The target is a protein from the TACK group of archaea that contains an NADH:ubiquinone oxidoreductase 30 kDa subunit domain.

Target sequence: MSVKVPSSMEELLKLIEEELKPIKVEVKNERRAYVEIRREDVRKAAKLMLDLFEPLRARLSTASAVDCRSHFEILYHFTISQFGAVLTMRCRVPRQRPRISSIADIIYGANFIEREIHDLFGIVFEGHPNLERLILPDDWPEGVYPLRRYG

The binder is a 123-residue nanobody (VHH) with this starting sequence: QVQLQESGGGLVQAGGSLRLSCTASGRSVSDYAMGWFRQAPGKDREFVAAISRYGRVTDNAGSVKGRFTISRDNAKNTVYLQMNSLKPEDTAVYYCAASRRLFGEDEDEYAYWGQGTQVTVSS

The two are predicted to dock like this:
């Protein structure tokens, strides 16, 4: 059975649910959705999205992280030009030893964004080809992360 | 549904090269993610390489990384496995498989299988 190229957010989310079996899908409207995935699935999600870049005219536009006190969230924001939408892939990372696999070797645009998140939150992106300080000065204290919530 | 036929197997000396082909009939290979698997005598079938439905993602098993390359030619309805720097441990029956998923590396994600082609690598 062949799978057609998705032509709407609804069809895209149906494909994502089949391919990734995400934890949660939150549809805000026809142009905006959030998909929560397990952090161990982040590389699979990146591969799925990369294969859709050409047929959907999609790309990774940016990523962000949020300190939720009990855990961190990493959000990868994909712009889907084919139908004018944004899809956010979100995953939780534990606060103690916050680690997740890098997707920079799959989607090169993630390279600097993951370094930025690493600098500012202390989240380790395993397998990142060049996980060095990007934003903080070289003499910044190790273990002090400017965007973490302390307390 | 899709029917797959492998070809291009044979006997080759260690260090040599071989290109396997997998030709589809009944359906276009462009509708499927495609994979190569292999089975040596007395061993379980193992993943070798995969290419995603739209061709943008490829991956290889660690044991063949840097030596084997999967590709597709939709105009010929064919998927290839280019095997370079062959070693005796590459000796196996090689199977082409098609998946209804966009990409897959696990055997159970592949619904359609060819009959296999023998590759024998001599010392």
């Amino acid at each position: 059975m062949s799978v057609k190229v998705p032509s709407s957010m609804e069809e895209l989310l149906k494909l994502i649910e089949e391919e990734l079996k995400p934890i949660k899908v939150e549809v805000k409207n026809e142009r905006r959705a959030y998909v929560e995935i397990r952090r161990e699935d982040v590389r699979k999600a990146a591969k799925l999205m990369l294969d859709l870049f050409e047929p959907l005219r999609a790309r990774l536009s940016t990523a962000s992280a949020v300190d939720c006190r009990s855990h961190f969230e990493i959000l990868y924001h994909f712009t889907i030009s084919q139908f004018g939408a944004v899809l956010t892939m979100r995953c939780r990372v534990p606060r103690q030893r916050p680690r997740i696999s890098s997707i920079a070797d799959i989607i090169y645009g993630a390279n600097f964004i993951e370094r930025e998140i690493h600098d500012l939150f202390g989240i380790v992106f395993e397998g990142h080809p060049n996980l060095e300080r990007l934003i903080l000065p070289d003499d910044w204290p190790e273990g002090v992360y400017p965007l973490r919530r302390y307390g | 549904q899709v029917q797959l036929q492998e070809s291009g197997g044979g006997l080759v000396q260690a260090g040599g090269s071989l290109r396997l082909s997998c030709t589809a009939s009944g359906r276009s290979v462009s509708d499927y993610a495609m994979g190569w698997f292999r089975q040596a005598p007395g061993k379980d079938r193992e993943f070798v390489a995969a290419i995603s439905r739209y061709g943008r993602v490829t991956d290889n098993a660690g044991s063949v990384k840097g030596r084997f390359t999967i590709s597709r030619d939709n105009a010929k309805n064919t998927v290839y496995l280019q095997m370079n720097s062959l070693k005796p441990e590459d000796t196996a029956v090689y199977y082409c498989a098609a998946s209804r998923r966009l990409f897959g590396e696990d055997e159970d994600e592949y619904a359609y299988w060819g009959q296999g082609t023998q590759v024998t690598v001599s010392s």

The site is mostly helical. It combines acidic target residues (Glu19, Asp51, Glu54), basic ones (Arg43, Lys44, Lys47) and several leucines with an N-terminal loop carrying Ser2, Val3 and Val5. Numbering is sequential along each chain and follows no antibody scheme. All structures and outcomes here come from computational predictions of the interface, not from measurement.

## Variant 1: Y32N, Y112F

Binder Tyr32 in CDR1 and Tyr112 in CDR3 make no lasting contact with the target. Predicted binding strength for this variant is far lower than for the starting design. No reliable binding pose emerges, and direct contacts do not explain the loss.

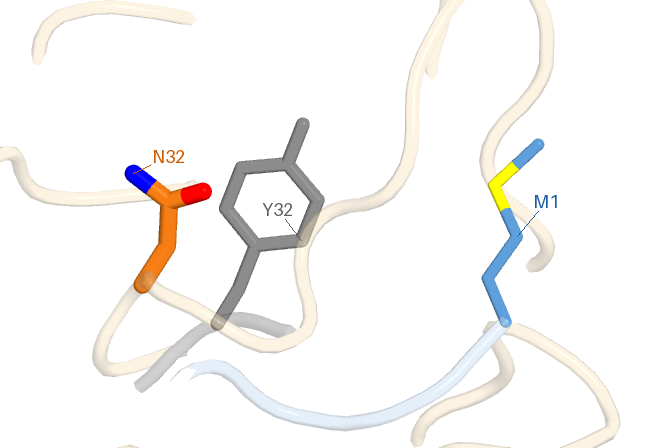
Y32N is shown with target Met1, with the old side chain gray, the new one orange and target residues blue. Each close-up shows one of several predicted models, with close polar atoms joined by dashes; the text goes by what most predictions agree on, which may be fewer bonds.

## Variant 2: Y54V, R56S

In CDR2, binder Tyr54 rests against target Val5, Asp51 and Pro55, and binder Arg56 against Leu50 and Asp51. Both hydrogen-bond to Asp51 through their backbones. Compared with the starting design, the edits produce much looser predicted binding. The binder cannot be placed with confidence, perhaps because two shorter side chains cover too little of the helix.

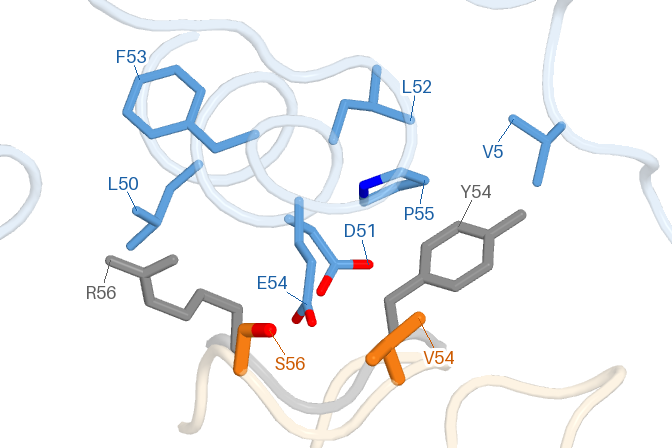
Y54V and R56S are overlaid on the earlier design's pose, with target Val5, Leu50, Asp51 and Pro55.

## Variant 3: V57A, L102F, F103W

Binder Val57 in CDR2 touches target Lys47 and Leu50. In CDR3, Leu102 contacts target Leu15, Glu19, Leu48 and Leu52, while Phe103 only grazes Glu19 and Lys47. With these edits in place, the binder is predicted to outbind the starting design, and all three carry forward.

Ala57 and Trp103 both lie against target Lys47. Phe102 keeps a backbone hydrogen bond to Glu19 and contacts Glu19, Lys47 and Leu48. Elsewhere, binder Asp59 gains a salt bridge to Arg43 and packing against Lys47, and binder Arg53 gains a backbone hydrogen bond to Asp51. Larger aromatic rings may suit the lysine's long, positively charged side chain, though no edit is isolated.

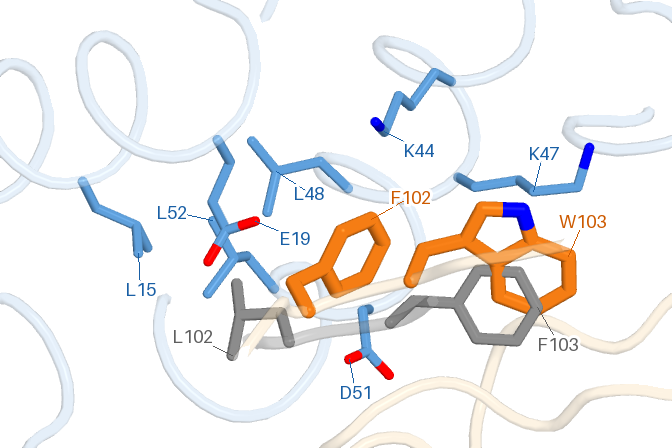
L102F and F103W are shown with target Leu15, Glu19, Lys47 and Leu48.

## Variant 4: F102L, W103F

These reversions replace binder Phe102, which contacts target Glu19, Lys47 and Leu48, and Trp103, which contacts Lys47. Modelling suggests much poorer binding than for the best design so far. No dependable pose remains, implying that at least one of the larger rings matters when Ala57 is present.

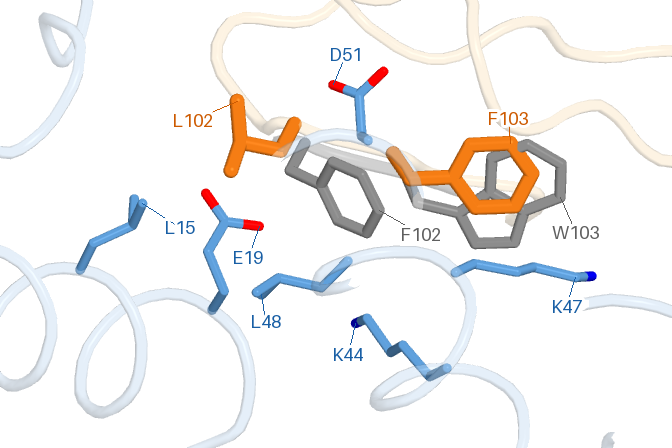
F102L and W103F are shown with target Glu19, Lys44, Lys47 and Leu48.

## Variant 5: R27M, D106T

Binder Arg27 in CDR1 only brushes target Met1, and Asp106 in CDR3 has no persistent contact. With these edits introduced, predicted affinity rises, making this the best design so far. Neither new residue steadily touches the target, so the contacts leave the gain unexplained.

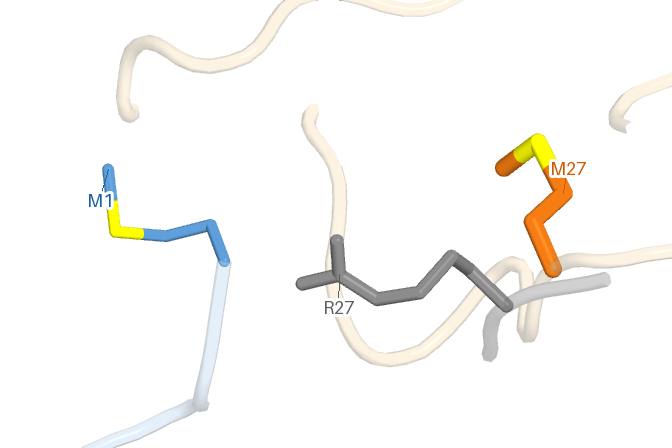
R27M is shown with target Met1.

## Variant 6: S52R, Y54F

Binder Ser52 in CDR2 hydrogen-bonds to target Asp51, while Tyr54 now lies against target Val3, Val5, Asp51 and Leu52. Computed binding strength is far lower than for the best design so far. The pose is unresolved. Arginine may be too bulky for the serine's place despite its complementary charge, but the tyrosine hydroxyl is lost too.

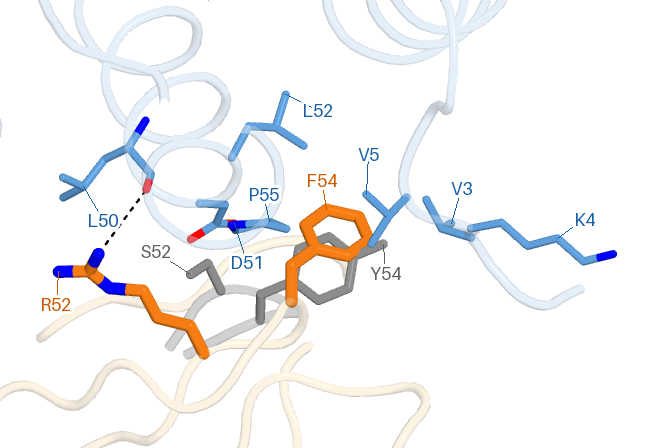
S52R and Y54F are shown with target Val3, Val5, Asp51 and Leu52.

## Variant 7: S28T, F102L, W103F

Binder Ser28 in CDR1 has no regular partner on the target, whereas Phe102 and Trp103 together cover target Glu19, Lys44, Lys47 and Leu48. Compared with the best design so far, the edits produce far looser modelled binding. No reliable pose is found. The parallel with variant 4 points to the CDR3 reversions as the likely cause.

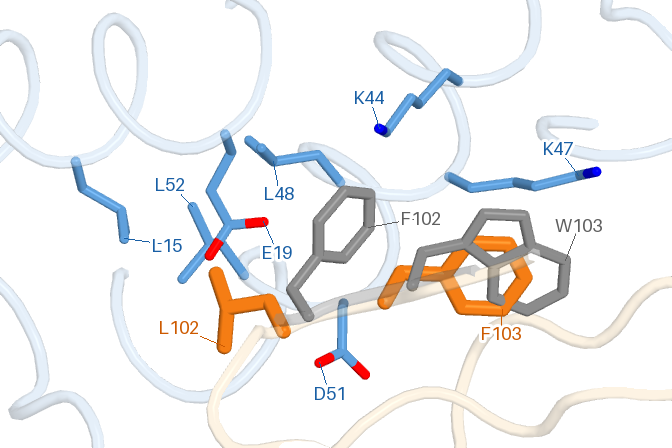
F102L and W103F are shown with target Glu19, Lys44, Lys47 and Leu48.

## Variant 8: R101S, E105Y

In CDR3, binder Arg101 forms a salt bridge with target Glu19 and a hydrogen bond to the Glu18 backbone. Binder Glu105 pairs with target Lys47. With both replaced, the binder is expected to fall well short of the best design so far. Its placement is uncertain, plausibly because neutral side chains sustain neither salt bridge.

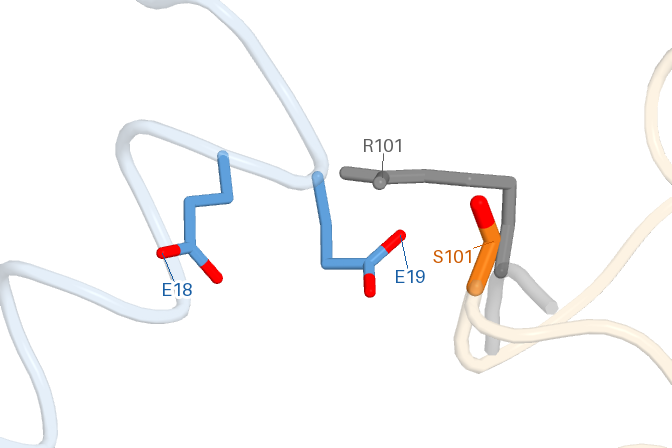
R101S is shown with target Glu18 and Glu19.

## Variant 9: Y54K, D59T

Binder Tyr54 sits against target Asp51 and the nonpolar Val3, Val5 and Leu52, and binder Asp59 bridges target Arg43 and Lys47. The prediction suggests much poorer binding than for the best design so far. There is no trustworthy pose. Losing two salt bridges, placing a charge among nonpolar residues, or both could be responsible.

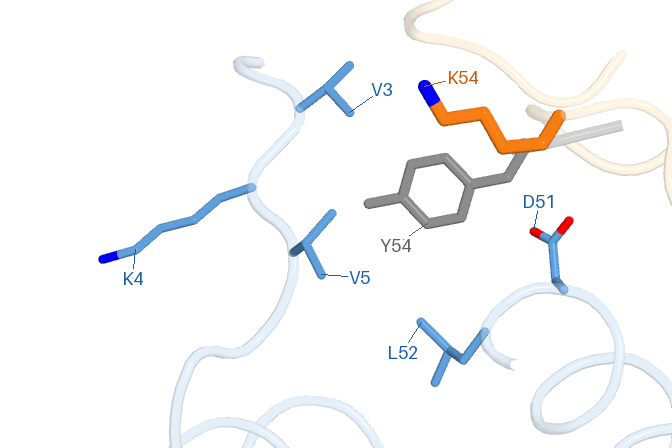
Y54K is overlaid on the earlier design's pose, with target Val3, Val5, Asp51 and Leu52.

## Variant 10: R53H, D59T

Binder Arg53 pairs with target Glu19 and bonds to Asp51 through its backbone, while Asp59 pairs with target Arg43 and Lys47. With these edits introduced, predicted affinity falls far below that of the best design so far. The binder has no settled position. Lost charge pairing is a likely reason, although D59T is again not tested alone.

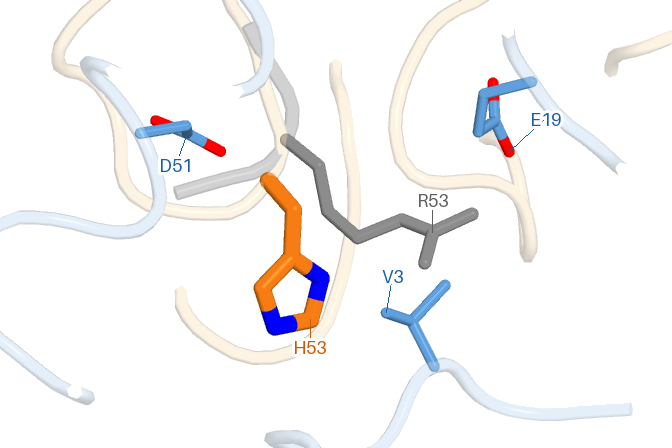
R53H is shown with target Val3, Glu19 and Asp51.

## Variant 11: R56D, R101D

Binder Arg56 and Arg101 form salt bridges with target Glu54 and Glu19, respectively. Modelled binding strength is far lower than for the best design so far. No clear pose results, probably because both charge reversals set one acid against another.

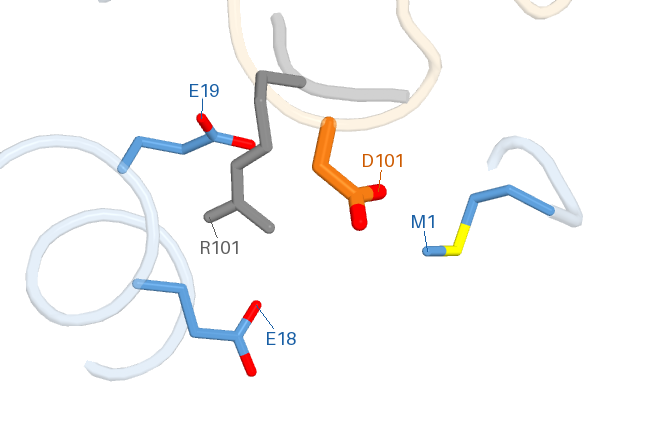
R101D is overlaid on the earlier design's pose, with target Met1, Glu18 and Glu19.

## Variant 12: S52N, Y54F

Binder Ser52 hydrogen-bonds to target Asp51, and Tyr54 contacts both that residue and the target's N-terminal loop. Compared with the best design so far, the edits produce much looser predicted binding. The pose is again uncertain. Asparagine may fit poorly beside Asp51, but Y54F, shared with variant 6, cannot be ruled out.

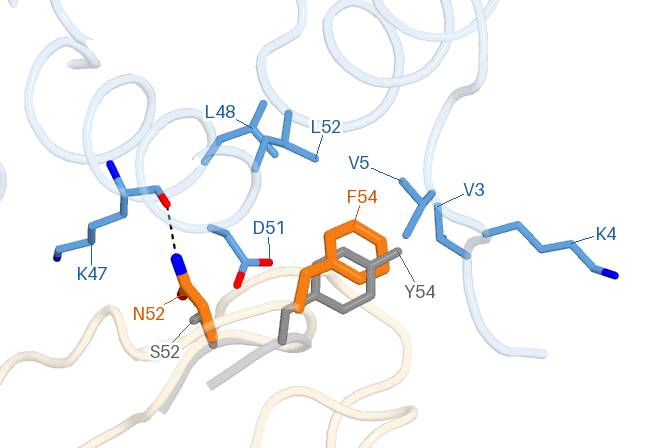
S52N and Y54F are shown with target Val3, Val5, Lys47 and Asp51.

## Variant 13: S52V, Y54V, R56K

Binder Ser52, Tyr54 and Arg56 all engage target Asp51, and Arg56 also reaches target Leu50 and Glu54. With these edits in place, the binder is predicted to greatly underperform the best design so far. It cannot be reliably placed. Val52 lacks serine's hydrogen-bonding hydroxyl, which may contribute, but the three effects cannot be separated.

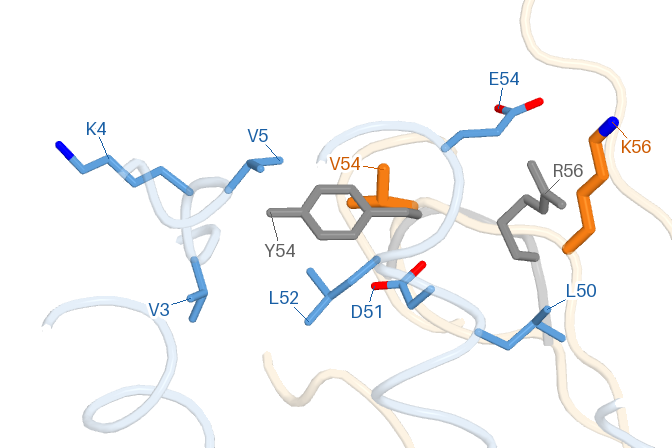
Y54V and R56K are shown with target Val5, Leu50, Asp51 and Glu54.

## Variant 14: S30N, G55S

Binder Ser30 in CDR1 makes no sustained contact, and Gly55 in CDR2 forms a backbone hydrogen bond to target Asp51. Modelling suggests far poorer binding than for the best design so far. Ser55 keeps the bond and Asn30 gains no steady partner, so contacts do not account for the drop. The CDR2 turn may need glycine's backbone freedom.

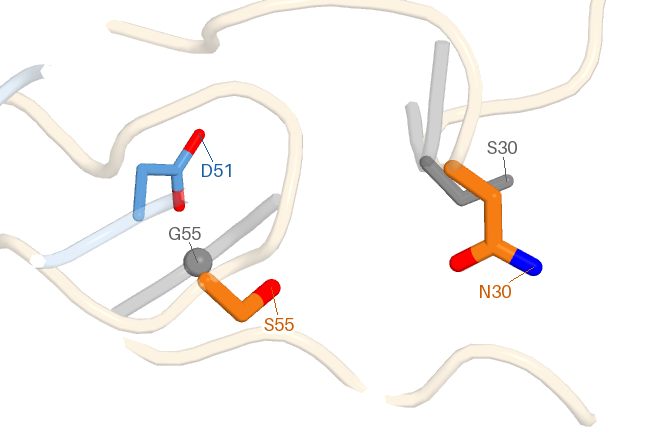
G55S and S30N are shown with target Asp51.

## Variant 15: D31N, Y54L

Binder Asp31 in CDR1 touches target Val3, and Tyr54 contacts target Val3, Val5, Asp51 and Leu52. With these edits introduced, predicted affinity rises above that of the best design so far, and both are kept.

Asn31 rests on target Ser2, while Leu54 retains only the packing and backbone hydrogen bond with Asp51. Binder Arg53 loses its backbone bond to Asp51, and binder Asp59 comes near the like-charged target Asp105. These contacts do not explain the gain, but position 54 evidently need not be aromatic in this setting.

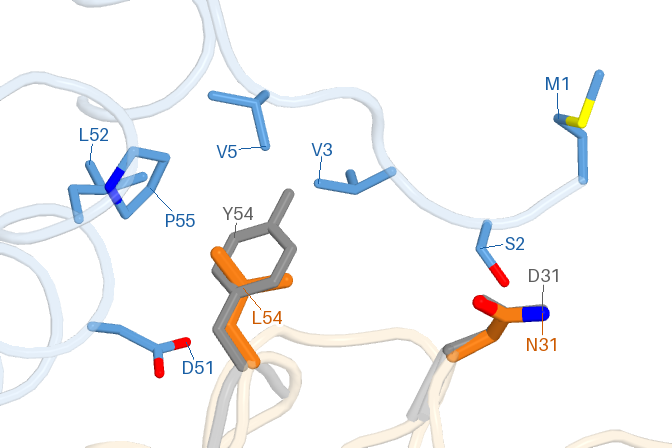
Y54L and D31N are shown with target Ser2, Val3, Val5 and Asp51.

## Final design and target preferences

Variant 15 is the best overall, with far better predicted binding than the start. It carries R27M, D31N, Y54L, V57A, L102F, F103W and D106T.

Final sequence: QVQLQESGGGLVQAGGSLRLSCTASGMSVSNYAMGWFRQAPGKDREFVAAISRLGRATDNAGSVKGRFTISRDNAKNTVYLQMNSLKPEDTAVYYCAASRRFWGETEDEYAYWGQGTQVTVSS

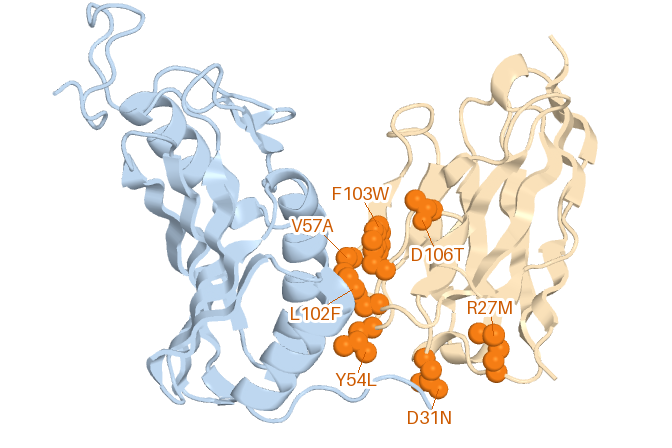
The final complex is shown with the target pale blue, the binder pale orange and side chains that differ from the start as orange spheres.

The predictions favor a CDR2 that closes around target Asp51, using a small hydrogen-bonding Ser52 and the backbones of Leu54, Gly55 and Arg56. In CDR3 they favor the large aromatic pair Phe102 and Trp103, which join Ala57 against target Lys47. They also favor matched charges: binder Arg53 and Arg101 face target Glu19, binder Arg56 faces Glu54, and binder Asp59, Glu105 and Glu109 meet the basic patch of Arg43, Lys44 and Lys47.

Because the edits come in groups, single-position preferences remain inferences. With that limit, the predictions argue against neutralizing or reversing the paired charges, enlarging binder Ser52 or Gly55, and shrinking the aromatic pair. Binder position 54 accommodates tyrosine or leucine, whereas valine, phenylalanine and lysine appear only in variants predicted to bind far more weakly.